A minibinder against a Streptomyces DUF5753 domain-containing protein

The surface covered by the binder ran across two helical stretches of the target, a DUF5753 domain-containing protein from Streptomyces, and onto neighboring loops. One stretch offered mostly nonpolar side chains, while the other was rich in polar and charged ones. The binder was a 63-residue minibinder with a helix and four strands. All structures and outcomes described here were computed from modelled complexes rather than measured.

Target sequence: MDRAKLPLFFQDFALIEAEAISRMCYEPLLIPGLLQTENYARALFSAHCPPLGEEMIDQNVEARLSRQKLLTRTPPVETCFIIGETALKSMAGSIEVVRGQLQHLLKQGEMRNIEIQVMPSDRGFHPGLNGPVVLMETMEHRQVGYIESQGVGLVITDPAQVSGFALRYGKLRTQALNAEDSAQLIERVAGDT

Starting binder sequence: SMMNIITFDYDDKEEAEARAKKYEKKGYTAERYPAEGPLYEYFYAVYDDDGDVVAYILVAKPQ

Predicted starting complex, target first:
Amino acid sequence: MDRAKLPLFFQDFALIEAEAISRMCYEPLLIPGLLQTENYARALFSAHCPPLGEEMIDQNVEARLSRQKLLTRTPPVETCFIIGETALKSMAGSIEVVRGQLQHLLKQGEMRNIEIQVMPSDRGFHPGLNGPVVLMETMEHRQVGYIESQGVGLVITDPAQVSGFALRYGKLRTQALNAEDSAQLIERVAGDT
Amino acid sequence: SMMNIITFDYDDKEEAEARAKKYEKKGYTAERYPAEGPLYEYFYAVYDDDGDVVAYILVAKPQ
């Protein structure tokens, strides 16, 4: 039985994420999975196309919630999130689900290793218009990018390509609201129902 | 392609083993590998009959 496969560790997003010392993501249209409440995650998986069976929805929700332990693991992982303003306003089931999700973001943003920024809708053209991206640094200080579209993910390890993602993310960070202004915007959206 | 790969993250070795056994009862193969990095001690990779990974089960390092 041959168990000597390609090093899964460098080729699979989940395994790379498990070794990361920092994780930065940009999510223009959805709340990042690491920050989702159970009700938000369930609403999202329930809207999946093609439809998921009830057992598969439950399994995916359970797994997603378990992955959020990354935010509280020791030693701390530095995690940064830039979330599109549109994502804050997306209907995920009911108004109660959305409000609970936004209140959860405010609570999570109080943690020292979690930085949450909002990209306002009025920024015009910016590097994030091409979609979501994740950038990670591993314990061995390798920089790894990840992009996903239509359920298909691509891990990027080529240093020149990763350097381009880092430059792009840096520009997104300067165009997004800072953490304090982002929290105020999230509070306003939650209060406006 | 990593489509439909589900990842679980556990503190408790017994919980992780139970998840792996649940997959084995459904006909999957769960294999244990050492993890690298500061957070996890080991993980299971869960394979279908074609040898493709369908799940990972991560086990955190003890505190």
């Amino acid at each position: 039985m041959d168990r000597a496969k390609l090093p899964l560790f460098f080729q699979d997003f989940a395994l790379i994420e498990a070794e990361a010392i920092s994780r930065m993501c940009y999510e223009p249209l959805l709340i990042p999975g690491l920050l989702q409440t159970e009700n938000y995650a369930r609403a999202l998986f329930s809207a999946h196309c093609p439809p998921l069976g009830e057992e598969m929805i439950d399994q995916n929700v359970e797994a997603r919630l378990s992955r959020q332990k990354l935010l509280t693991r020791t030693p701390p992982v530095e995690t940064c999130f830039i979330i599109g303003e549109t994502a804050l306003k997306s209907m995920a089931g009911s108004i109660e689900v959305v409000r609970g999700q936004l209140q959860h973001l405010l609570k999570q943003g109080e943690m020292r290793n979690i930085e949450i920024q909002v990209m306002p809708s009025d920024r015009g053209f910016h590097p994030g218009l091409n979609g979501p991206v994740v950038l990670m640094e591993t314990m061995e200080h390798r920089q790894v990018g990840y992009i996903e579209s239509q359920g298909v993910g691509l891990v990027i390890t080529d240093p020149a390509q990763v350097s381009g993602f880092a430059l792009r993310y840096g520009k997104l960070r300067t165009q997004a609201l800072n953490a304090e202004d982002s929290a105020q915007l999230i509070e306003r959206v939650a209060g406006d129902t | 392609s990593m489509m439909n790969i589900i990842t679980f993250d556990y503190d408790d070795k017994e919980e992780a083993e139970a998840r792996a056994k649940k997959y084995e009862k459904k006909g999957y193969t769960a294999e244990r590998y050492p993890a690298e990095g500061p957070l996890y001690e080991y993980f299971y990779a869960v394979y279908d009959d074609d040898g493709d990974v369908v799940a990972y089960i991560l086990v955190a390092k003890p505190q």

The first design, p.Ile5His+p.Thr7Glu, was predicted to bind far worse than the start. Binder Ile5, in a loop, had only grazed target Asp12, while Thr7 in the first strand had rested against target Ala14 and Arg67. No reliable pose emerged. A longer, charged glutamate may have fitted poorly there, but the histidine could also have been responsible.

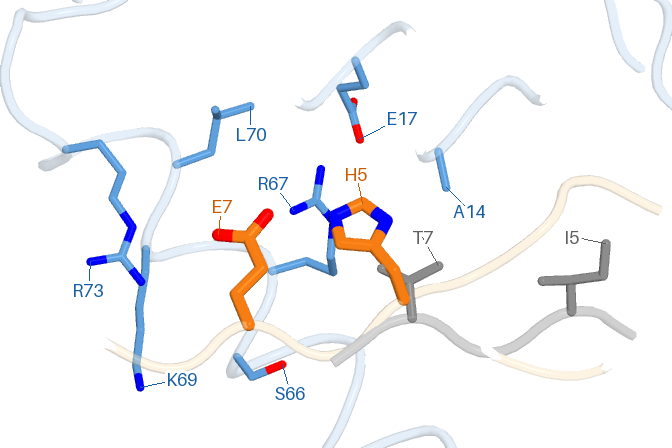
The p.Ile5His+p.Thr7Glu variant is laid onto the earlier pose near target Ala14 and Arg67, with old side chains gray, new ones orange and target residues blue. Throughout, dashed lines are the polar contacts of just the one model drawn; the text counts only contacts that most of the models share.

With p.Leu39Ile+p.Leu58Gln, predicted affinity was much lower. Loop residue Leu39 had brushed a patch including target Leu70, Pro75 and Val77, and Leu58 in the fourth strand had lightly touched target Leu15 and Ala18. The complex could not be modelled confidently. Either altered branching or added polarity might have disturbed these largely nonpolar contacts.

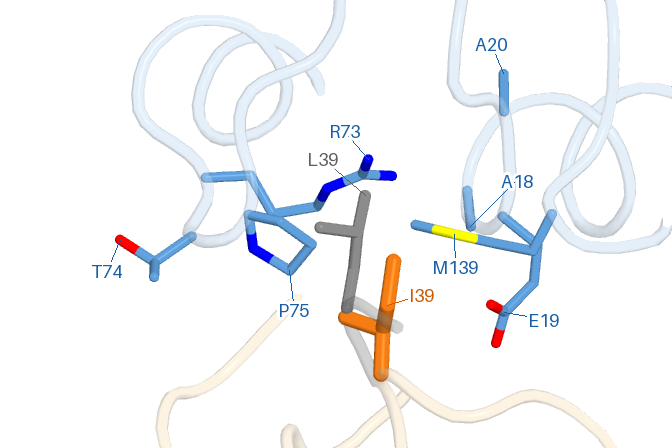
The p.Leu39Ile change is shown near target Ala18, Arg73 and Pro75.

The pair p.Asp11Glu+p.Pro34Lys brought a large predicted loss. From its loop, binder Asp11 had formed salt bridges with target Lys69 and Arg73, whereas Pro34 in the second strand had no steady partner. The pose became uncertain although glutamate preserved the charge, so the extra length, or an effect of replacing proline on the fold, may have mattered.

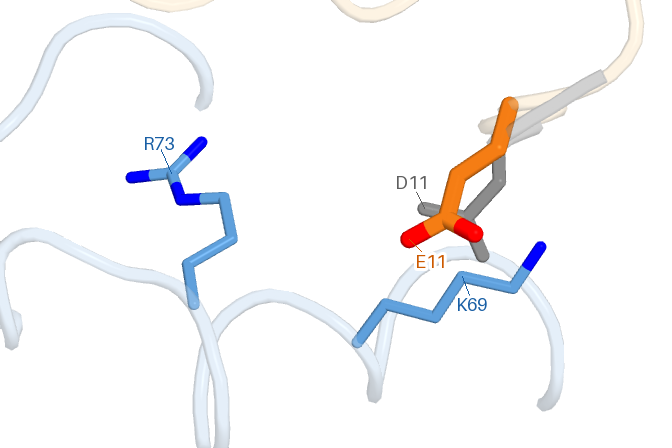
The p.Asp11Glu change is shown with target Lys69 and Arg73.

The change p.Phe8Tyr came out behind in the prediction. Phe8, in the binder's first strand, had packed against target Gln59, Glu62 and Ala63. Tyrosine kept only Ala63, although binder Tyr56 gained a contact with target Phe9. The added hydroxyl apparently kept the ring from lying as fully against the helix.

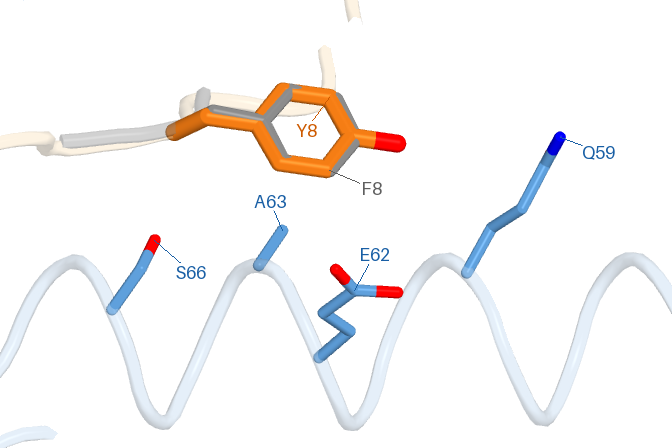
The p.Phe8Tyr change is shown with target Gln59, Glu62 and Ala63.

On its own, p.Leu58Phe was computed to be strongly unfavorable. Leucine had made only glancing contact with target Leu15 and Ala18, yet phenylalanine left no dependable pose. Since both side chains are nonpolar, the result suggested that shape mattered here, perhaps for the binder's own packing too.

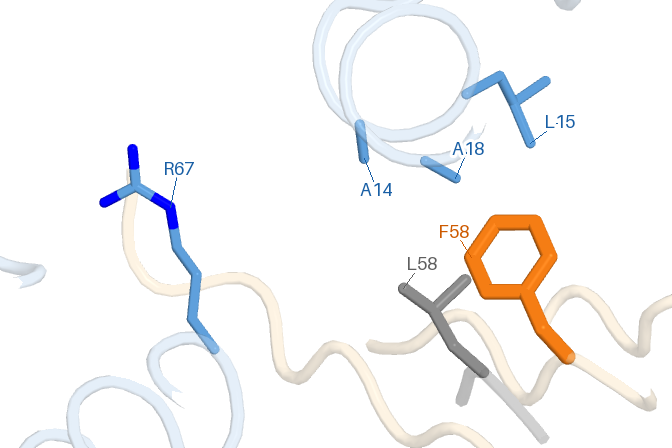
The p.Leu58Phe change is shown near target Leu15 and Ala18.

Predicted affinity was essentially unchanged by p.Gln63Tyr. The binder's terminal glutamine had just reached target Thr74, and tyrosine found no lasting contact, as might be expected at the rim of an interface. The starting design remained the running best.

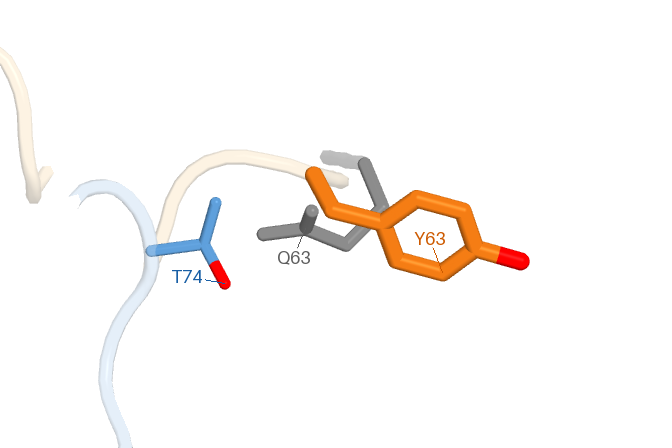
The p.Gln63Tyr change is shown near target Thr74.

The design p.Asp11Pro+p.Tyr56Leu fell far behind in the prediction. Besides the Asp11 salt bridges, it put at stake the contacts of binder Tyr56, which had reached from the fourth strand to hydrogen-bond with target Asp12 and pack against it and Leu15. Proline lacks the charge and leucine the hydroxyl. With no credible pose, their effects could not be separated.

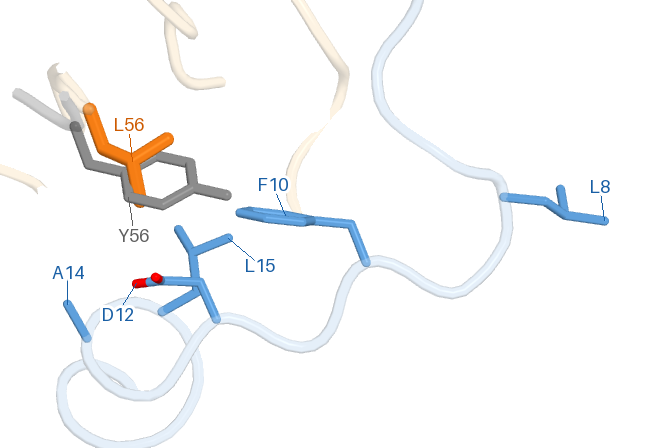
The p.Tyr56Leu change is shown near target Asp12, Ala14 and Leu15.

A large predicted loss followed p.Tyr23Arg. Tyr23, on the binder's helix, had made only faint contact with target Gln59, and the arginine variant could not be placed with confidence. So slight a contact did not explain the result.

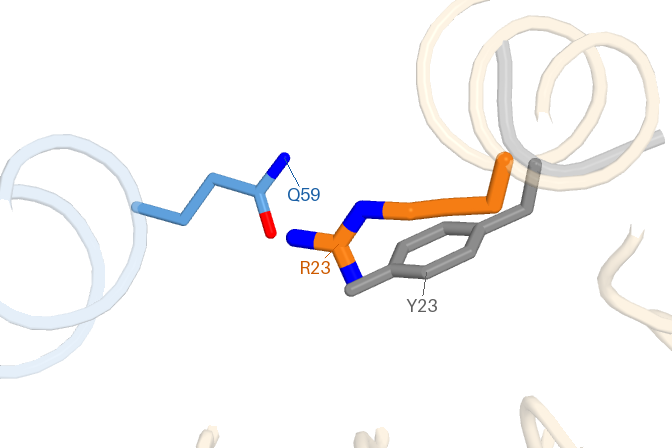
The p.Tyr23Arg change is shown with target Gln59.

The change p.Glu36Tyr was predicted to bind much worse. Binder Glu36 had sat in a loop close to target Glu140, an apparent repulsion between like charges. Yet a neutral aromatic replacement gave no trustworthy pose, an outcome the earlier contacts did not account for.

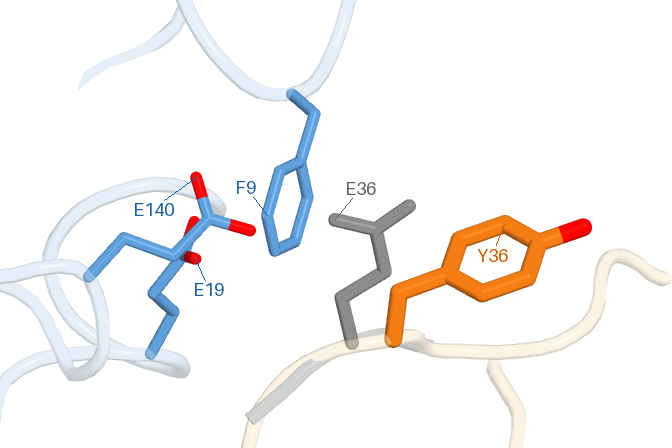
The p.Glu36Tyr variant is laid onto the earlier pose near target Phe9, Glu19 and Glu140.

For p.Arg19Glu, predicted affinity dropped sharply. Arg19, on the binder's helix, had formed a salt bridge with target Glu62. The variant had no reliable pose, plausibly because reversing the charge turned that attraction into repulsion.

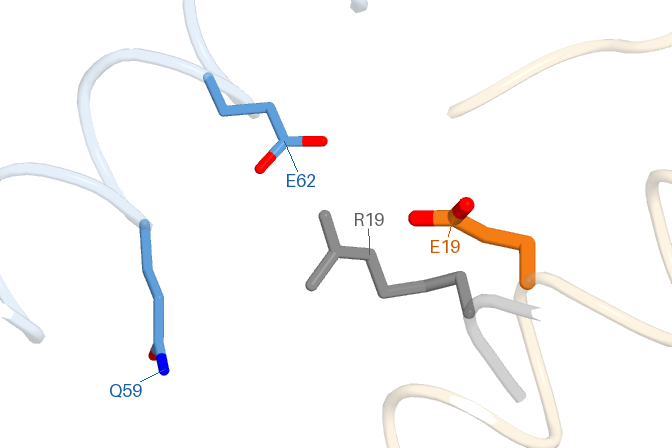
The p.Arg19Glu change is shown with target Gln59 and Glu62.

The pair p.Ile5Thr+p.Phe8Trp was predicted to bind better and became the running best. Thr5 gave up isoleucine's faint touch on target Asp12, while Trp8 kept phenylalanine's packing against target Gln59, Glu62 and Ala63. Binder Ile6, Thr7 and Asp9 lost packing on target Asn60, Ala14 and Ser66, respectively. The broader indole may have covered the helix better, but neither change could be credited alone.

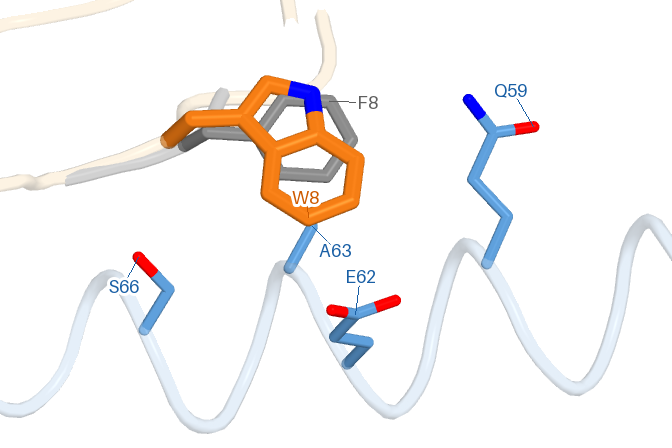
The p.Phe8Trp change is shown with target Gln59, Glu62 and Ala63.

Added to that design, p.Met3His+p.Leu58Thr was computed to be highly unfavorable. In the running best, loop residue Met3 had packed against target Gly151, and Leu58 against target Ala18. No confident placement remained. Both replacements were more polar and may have weakened this packing, though their shares were unknown.

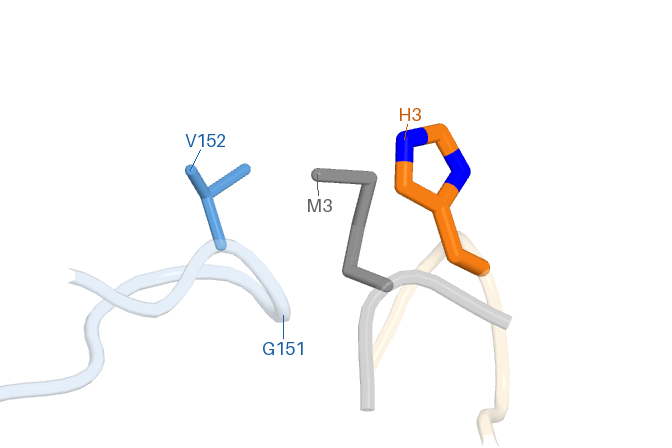
The p.Met3His change is shown near target Gly151 and Val152.

The design p.Tyr40Phe+p.Tyr47Phe came out far behind in the prediction. Binder loop residue 40 kept its packing on target Ala18 and added Glu19, while residue 47 in the third strand traded a faint contact with target Arg3 for one with Phe9. The pose shifted, bringing binder Leu39 onto target Met139 and Tyr56 onto Phe9. However, Trp8 left target Gln59 and Ala63, and Asp9 lost its backbone hydrogen bond to target Lys69. One or both hydroxyls may have helped hold the binder in register.

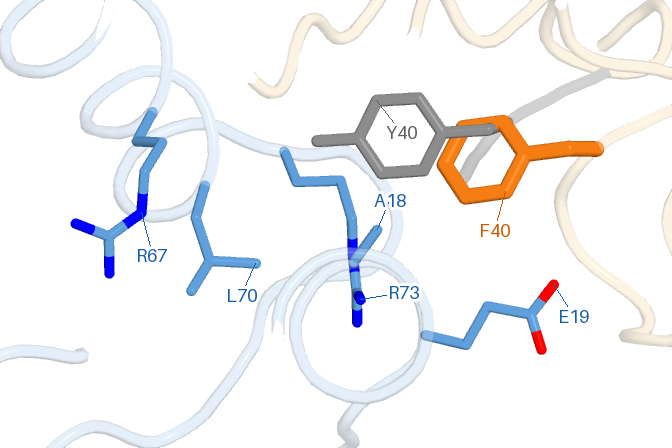
The p.Tyr40Phe change is shown with target Ala18, Glu19 and Arg67.

The change p.Ile6Arg yielded a predicted gain and was carried forward. Isoleucine in this binder loop had only skimmed target Asn60 and Ala63. Arginine hydrogen-bonded to target Gln59 and Asn60 and packed against Gln59 and Ala63, while binder Trp8 lost its packing on Gln59 and Tyr23 its hydrogen bond to it. The long polar side chain seemed to suit these amides, though removing isoleucine may itself have helped.

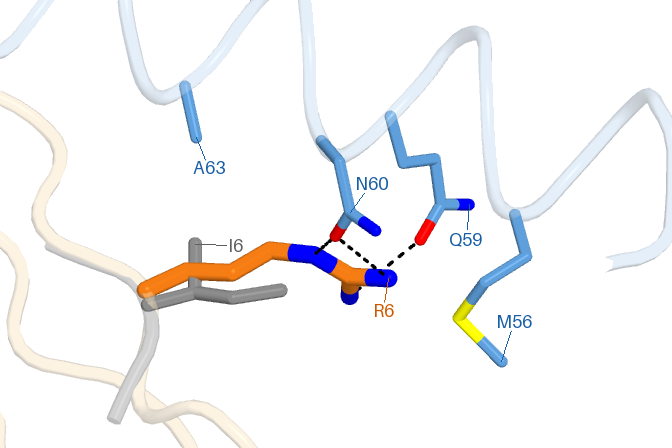
The p.Ile6Arg change is shown with target Gln59, Asn60 and Ala63.

With p.Trp8Arg, the binder was predicted to bind far worse than the running best. Tryptophan had lain against target Glu62 and Ala63. Arginine might have paired with the glutamate, but no convincing pose appeared, suggesting that this site valued a broad ring over a complementary charge.

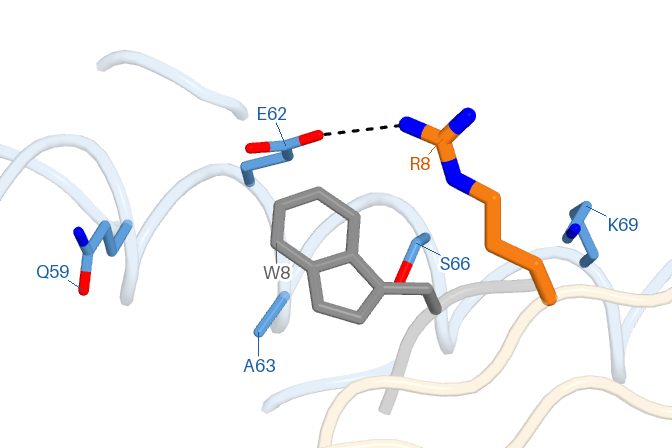
The p.Trp8Arg change is shown near target Glu62 and Ala63.

Predicted affinity was higher with p.Arg6Pro, which became the running best. Proline gave up arginine's hydrogen bonds and only grazed target Asn60 and Ala63. Meanwhile binder Trp8 regained target Gln59, Met3 packed against target His48, and Asp9 formed a salt bridge with target Arg67. Arginine's bonds were thus dispensable, and proline may have set the loop in a shape that served its neighbors.

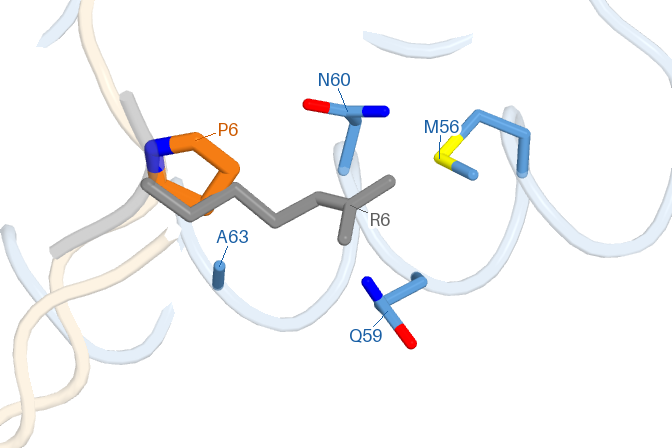
The p.Arg6Pro change is shown near target Gln59, Asn60 and Ala63.

The change p.Trp8His produced a large predicted loss. Histidine hydrogen-bonded to target Glu62 and retained Ala63, but lost tryptophan's packing on Gln59 and Glu62. Other contacts were reshuffled: binder Tyr10 bonded to target Glu62 and Asp11 to Lys69, while Lys26 lost its hydrogen bond to target Gln59. The new polar contacts apparently could not make up for the smaller ring.

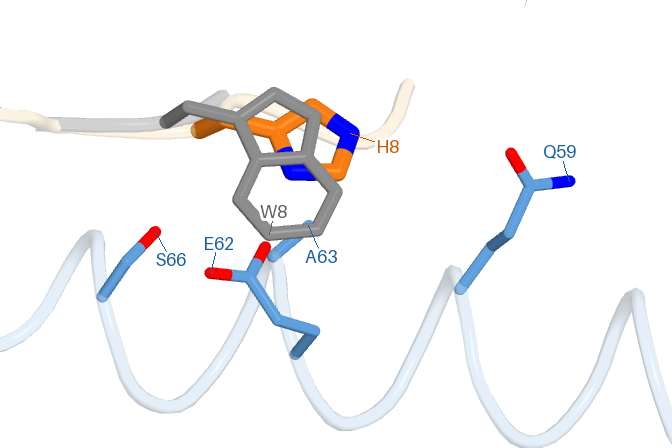
The p.Trp8His change is shown with target Gln59, Glu62 and Ala63.

The best design overall carried p.Ile5Thr+p.Ile6Pro+p.Phe8Trp. It had a confidently modelled interface and was predicted to bind far better than the start.

Final binder sequence: SMMNTPTWDYDDKEEAEARAKKYEKKGYTAERYPAEGPLYEYFYAVYDDDGDVVAYILVAKPQ

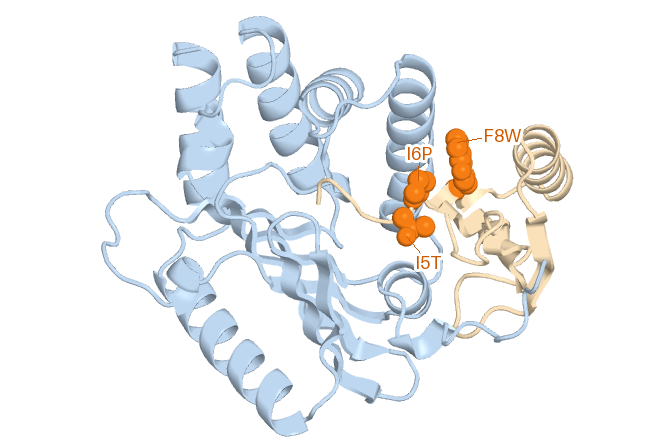
The whole final complex is shown with the target pale blue, the binder pale orange and the side chains that differ from the start as orange spheres.

For this target, the predictions favored a broad, largely nonpolar ring at binder position 8, lying across target Gln59, Glu62 and Ala63. Tryptophan featured in the best design, whereas tyrosine, histidine and arginine each fell behind the residue they replaced. At position 6 they preferred proline to arginine, and arginine to isoleucine. Around this center, the modelled interface paired binder Asp9 with target Arg67 and Arg73, Asp11 with Arg73, Arg19 with Glu62, and Lys26 with Glu55, while the Asp9 backbone bonded to target Ser66 and Lys69. Of these residues, only Arg19 was changed alone.

The predictions also favored keeping binder Leu58 against target Ala18, along with Tyr23 and Glu36. Binder Tyr40 and Tyr56 hydrogen-bonded to target Arg67 and Asp12, respectively, and appeared worth retaining, though they were changed only in pairs. The terminal position tolerated tyrosine. The changes to avoid, as computed, were charge reversal at 19, a smaller or more polar side chain at 8, phenylalanine at 58, arginine at 23 and tyrosine at 36.